# Side-chain requirements of a minibinder against a PadR family regulator

The target was a PadR family transcriptional regulator from Desulfurococcus, or possibly one domain of it. Its binding site was a largely hydrophobic surface of helices and adjoining loops, bordered by charged residues.

Target sequence: MQLDEHEVARTRLLTAPSRMLVLMHLGARRKVDFIRAGLGAGTIYYNLILLEKAGLVRKSGNEYRLTSKGRKLAEALYGFLLKAKEILGDTTLQE

Starting minibinder sequence: MSEAERKRRIREALAEFMRRLFAGEELTDAKIDRIIAGPHPADKEAFQQGFQKMHREFTEIMYGS

Computed backbone of the complex, before any changes:
């Protein structure tokens, strides 16, 4: 079982900074990657600043990469979402 | 209880746990027990261990050593 980027971007189980960490685990590195997954530009900008301040993400040129701490957390969040999907089937936009 | 209601309660418990965890709240066993009080008792034990594990991992990653 695997999660795709749109599922992660829309999950009701996480807030935006956590969604972005998981998206980076899946390969997102540039702002356009987050936009393509479905996140808004303002949300992306604000949360990249927060994630850098928390020591979870670093900027290198036009790319953002997970730090060692960020990678560990993103992996844990991804595993959490996979288990949730196994139980729920769908973690997105349902009310 | 319907399958849809069972899943809804599980989703709400997971979302509440993650919201409080990522906000930096210390999630004691008693707090975790209250969060998982909403799901059906048959699901409760399965989530309790997972929430406790995730809380330990998150704390170690963010605030450990």
């Amino acid at each position: 079982m695997q999660l795709d980027e749109h599922e992660v971007a829309r999950t009701r189980l996480l807030t935006a900074p956590s969604r972005m960490l998981v998206l980076m685990h899946l390969g997102a590195r540039r702002k356009v990657d987050f936009i393509r997954a479905g996140l808004g530009a303002g949300t992306i900008y604000y949360n990249l600043i927060l994630l850098e301040k928390a020591g979870l993400v670093r900027k290198s040129g036009n790319e953002y990469r997970l730090t060692s701490k960020g990678r560990k957390l993103a992996e844990a969040l991804y595993g959490f979402l996979l288990k949730a999907k196994e139980i729920l089937g769908d973690t997105t936009l349902q009310e | 209880m319907s399958e849809a209601e069972r899943k809804r309660r599980i989703r709400e418990a997971l979302a509440e746990f993650m919201r409080r965890l990522f906000a930096g709240e210390e999630l004691t066993d008693a707090k975790i027990d209250r969060i998982i009080a909403g799901p059906h008792p048959a699901d409760k034990e399965a989530f309790q261990q997972g929430f406790q594990k995730m809380h330990r991992e998150f704390t170690e990653i963010m605030y450990g050593s």

The 65-residue binder used its first and third helices to cover a strip running from target L56 and L73, past F80, to I87 and L88. Each candidate made one replacement in the best design so far. All structures and binding outcomes described here were computed predictions, not measurements.

## 1. M54->D

Binder M54, in the third helix, rested against target A76 and L77. With aspartate there, predicted affinity fell, and methionine stayed. The candidate could not be placed reliably on the target, plausibly because burying a charge against nonpolar residues is costly.

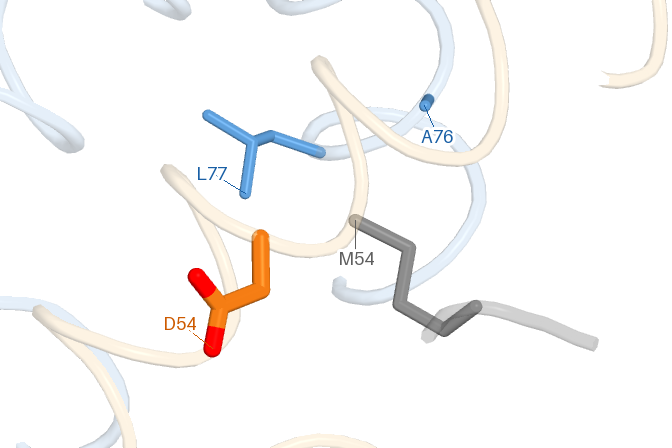
M54->D laid onto the earlier design's pose, with the old side chain gray, the new one orange and target A76 and L77 blue. These views use one predicted model apiece and draw its polar contacts as dashes; the discussion ignores those that don't recur across predictions.

## 2. G50->L

Binder G50, one turn earlier, had no consistent contact with the target. Predicted affinity rose sharply with leucine, and the replacement was carried forward. L50 lay against target F80 and K83. Elsewhere, binder R6, R11 and F17 gained contacts, while A15 and F22 lost theirs. Leucine probably filled an empty space, and may also have steadied the helix.

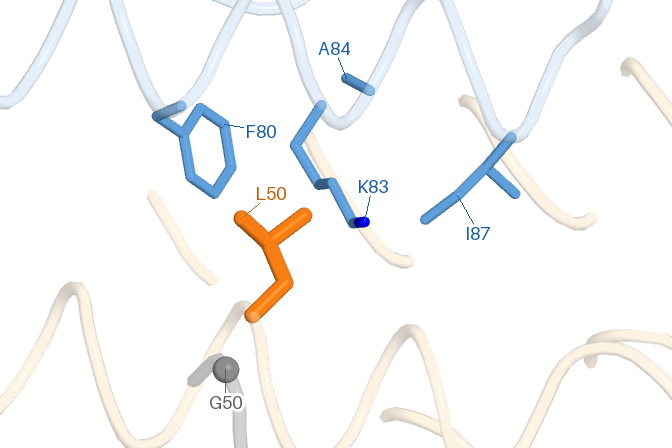
G50->L with target F80, K83, A84 and I87.

## 3. L50->K

Lysine replaced binder L50, which touched target F80 and K83. Predicted affinity fell steeply, so leucine remained. K50 found no stable partner, the binder shifted, and its A46 and E57 lost contact with target I87 and A76, respectively. A positive charge was probably unwelcome beside an aromatic ring and another lysine.

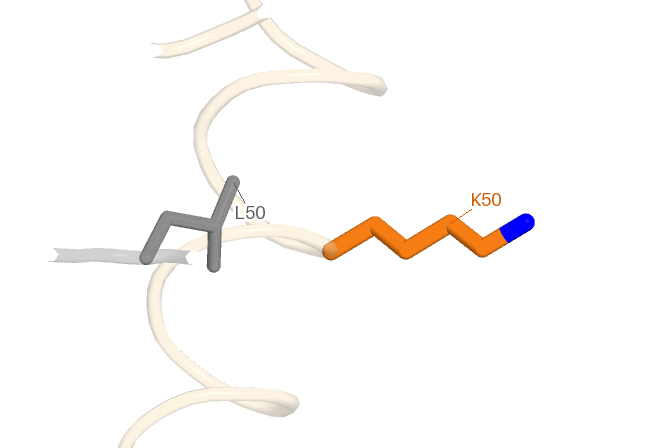
L50->K, with the old binder laid onto the new pose.

## 4. M18->A

In the first helix, binder M18 leaned on target F80. Shortening it to alanine brought a large fall in predicted affinity and was not retained. A18 still reached F80, but binder F51 no longer did, and binder R6 and A46 parted from target I87. The longer side chain seemed to support the surrounding packing.

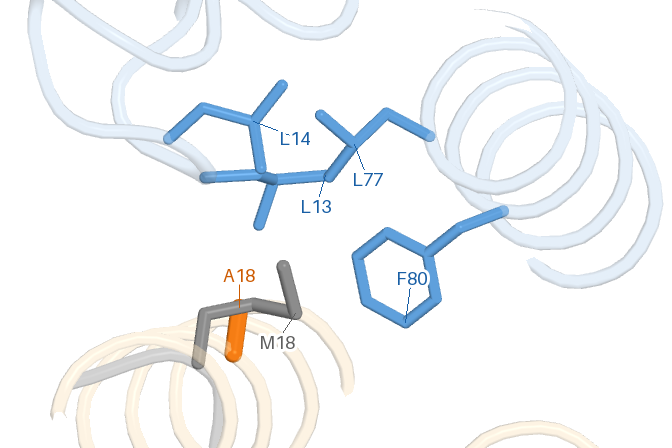
M18->A with target L13, L14, L77 and F80.

## 5. M62->L

Near the end of the third helix, binder M62 met target L56 and K69. Predicted affinity fell markedly with leucine, and methionine was kept. L62 only grazed target K69 and L73, and distant contacts rearranged. The shorter, branched side chain perhaps could not reach toward target L56 as methionine had.

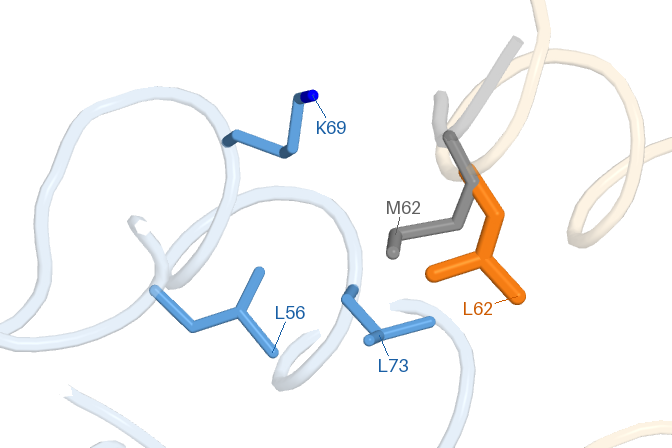
M62->L with target L56, K69 and L73.

## 6. I61->W

Binder I61, in the third helix, sat against target K69, K72 and L73. When tryptophan took its place, predicted affinity fell sharply, and the candidate was set aside. No reliable arrangement of the complex emerged, so the contacts offered no explanation, though the indole may have been too large.

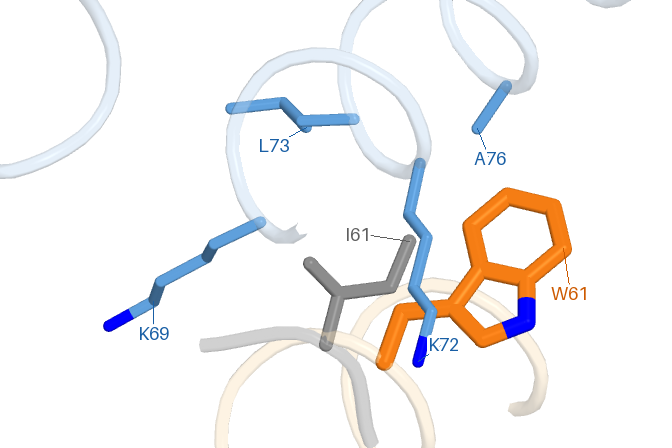
I61->W with target K69, K72, L73 and A76.

## 7. I61->S

Serine replaced the same binder isoleucine beside target K69, K72 and L73. The fall in predicted affinity was large, and I61 stayed. S61 touched target L73 and formed hydrogen bonds to the backbone of K69 and L73, while binder R6 lost its bond to target I87. The new polar contacts apparently could not compensate for the missing hydrophobic bulk.

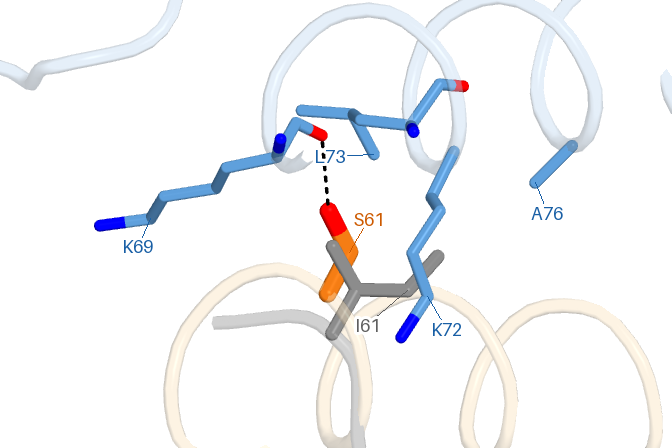
I61->S with target K69, K72, L73 and A76.

## 8. H40->D

Binder H40 occupied a loop and had no lasting contact with the target. Aspartate left predicted affinity essentially unchanged and was not adopted. D40 likewise found no partner, suggesting that its charge lay too far from the interface to matter.

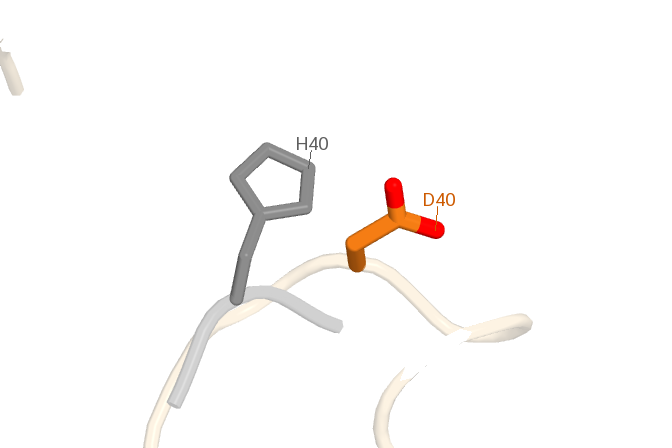
H40->D, with the old binder laid onto the new pose.

## 9. F22->M

In the best design so far, F22 of the first helix contacted target L73 and L77. Predicted affinity rose with methionine, which was carried forward alongside L50. M22 merely brushed target S18, so added contact did not explain the gain. Removing a rigid ring may have eased crowding.

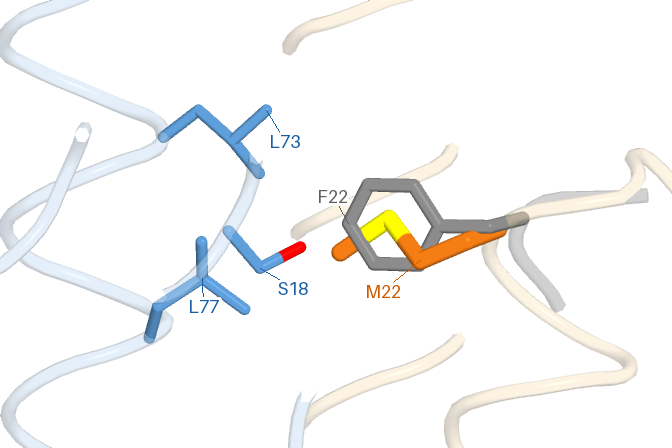
F22->M with target S18, L73 and L77.

## 10. M62->Y

Binder M62, now resting on target K69, was changed to tyrosine. Predicted affinity fell, leaving methionine in place. Y62 made only glancing contact with target L56 and L73, and binder E57 separated from target A76. As with leucine, the likely difficulty was shape, since neither side chain is as slender or flexible as methionine.

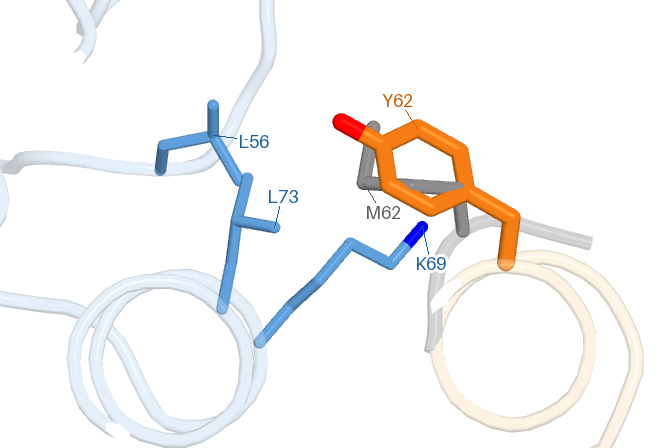
M62->Y with target L56, K69 and L73.

## 11. F17->Y

Binder F17, in the first helix, lay against target F80. Tyrosine added only a hydroxyl, yet predicted affinity fell steeply, and phenylalanine was retained. Y17 held no consistent target contact, although binder K7 gained a hydrogen bond to the backbone of target L88. The hydroxyl may have lacked room or a polar partner.

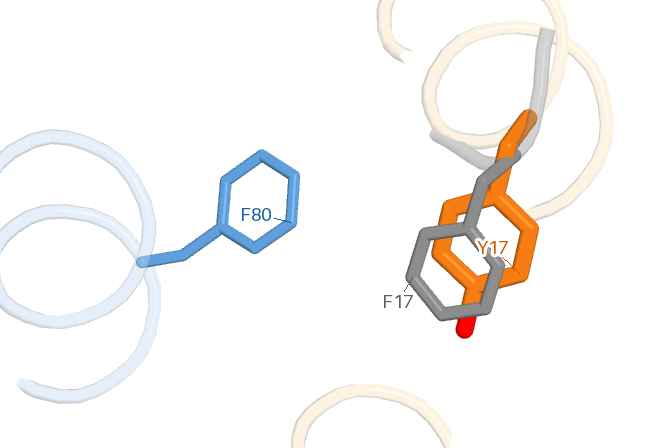
F17->Y with target F80.

## 12. M22->S

Serine replaced binder M22, which lightly touched target S18. Predicted affinity held about level, and M22 remained. S22 had no persistent target contact, consistent with the idea that the earlier gain here came from losing phenylalanine's bulk.

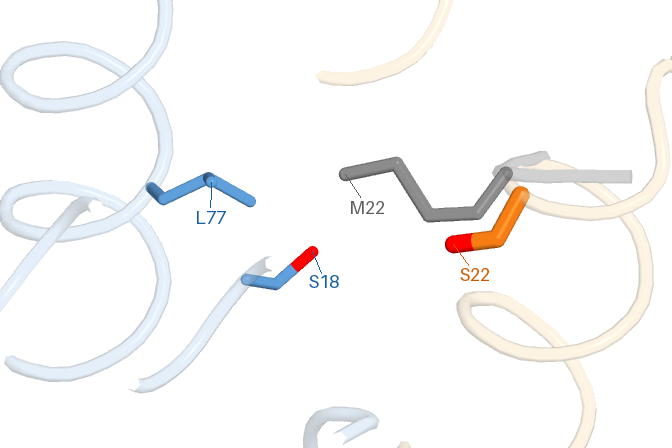
M22->S with target S18 and L77.

## 13. I61->Q

At this stage, binder I61 contacted target K72 and L73. Glutamine produced a large fall in predicted affinity and was discarded. Q61 kept target K72 but lost L73, and binder A46 and E57 also disengaged. Together with serine and tryptophan, this suggested a need for a medium-sized hydrophobic side chain.

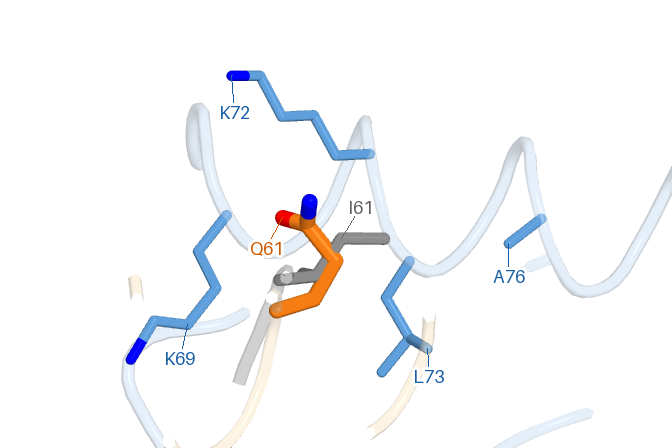
I61->Q with target K69, K72, L73 and A76.

## 14. L50->M

Binder L50, against target F80 and K83, was exchanged for methionine. There was little change in predicted affinity, so leucine stayed. M50 preserved those contacts and reached target A84, while binder K7 and R11 gained contacts and A46 lost its own. Either nonpolar chain seemed able to fill the space.

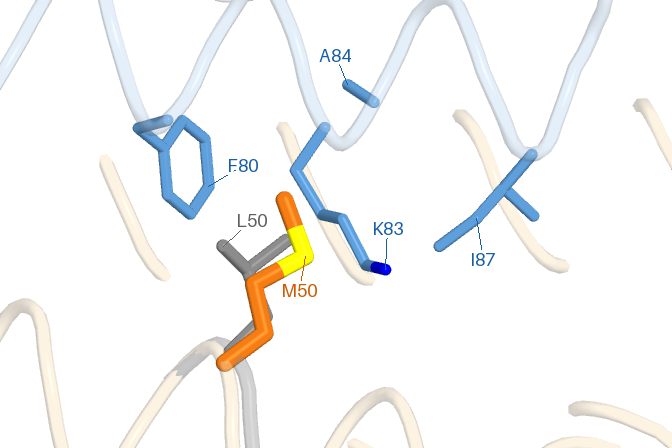
L50->M with target F80, K83, A84 and I87.

## 15. L50->Y

This candidate put tyrosine where binder L50 met target F80 and K83. Predicted affinity fell, and the replacement was dropped. Y50 kept the same neighbours, but binder L14, F17 and A46 lost contact with target L13, F80 and I87, respectively. The larger ring probably held nearby surfaces apart.

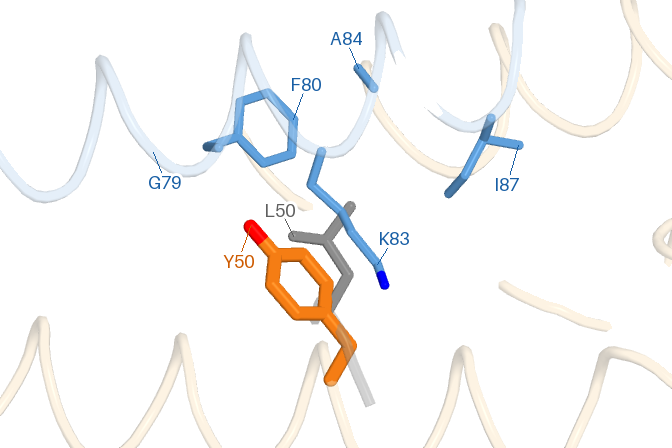
L50->Y with target G79, F80, K83, A84 and I87.

## 16. F47->L

Binder F47, in the third helix, rested on target I87. With leucine, predicted affinity rose, and this candidate became the best design so far. L47 touched the same residue, so the contacts did not account for the difference. A smaller aliphatic side chain may simply have fitted more comfortably.

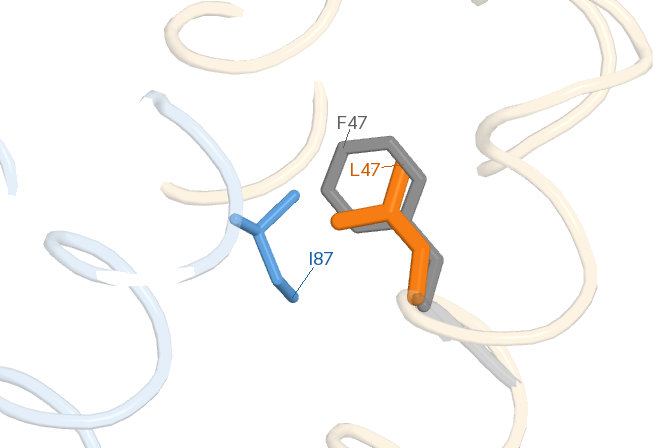
F47->L with target I87.

## 17. A30->E

Binder A30, in the second helix, made no regular contact with the target. Predicted affinity was much the same with glutamate, and alanine was kept. Although binder K7 gained a contact with target T91, E30 remained outside the interface, which probably explained the tolerance.

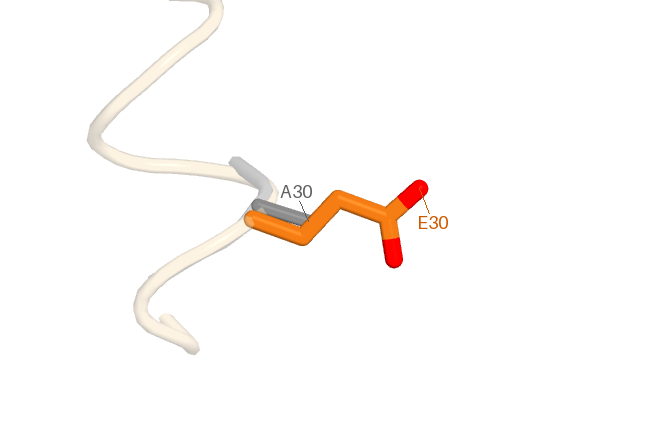
A30->E, with the old binder laid onto the new pose.

## The best design and what the predictions favoured

The best design overall was candidate 16, carrying F22->M/F47->L/G50->L. Its predicted affinity was far above that of the starting design, and its interface was modelled with confidence.

Final sequence: MSEAERKRRIREALAEFMRRLMAGEELTDAKIDRIIAGPHPADKEALQQLFQKMHREFTEIMYGS

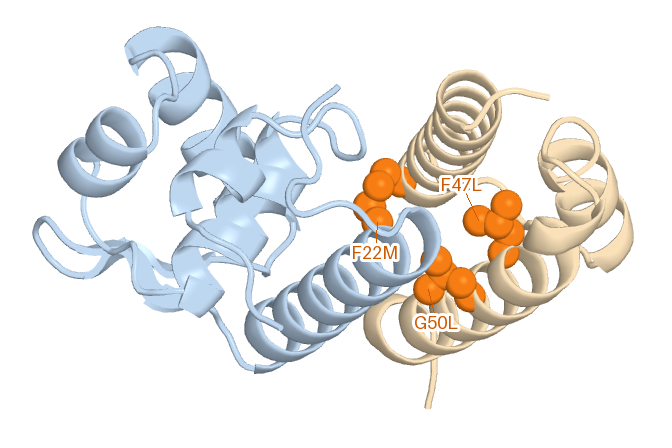
The whole final complex, with the target pale blue, the binder pale orange and the side chains changed by F22->M/F47->L/G50->L as orange spheres.

The modelled interface centred on target F80, surrounded by binder L14, F17, M18, L50, F51 and M54. On one side, binder I10, A46 and L47 covered target I87, while binder K7 and R11 formed salt bridges with target D90. On the other, binder F58 and I61 met target L73, and binder M22 now reached target L77. Several of these positions were never varied, so their preferences remained untested.

The predictions favoured hydrophobic side chains matched in size to each binder position: leucine or methionine at 50, phenylalanine at 17, isoleucine at 61, and methionine at 18, 54 and 62. Smaller residues were preferred to phenylalanine at 47, where leucine served, and at 22, where methionine and serine were comparable. Acidic residues were tolerated away from the interface, at 30 and 40. The features to avoid, by these predictions, were charge at 50 or 54, added polarity at 17 or 61, too little side chain at 18 or 50, leucine at 62, and bulky aromatic rings at 50, 61 or 62.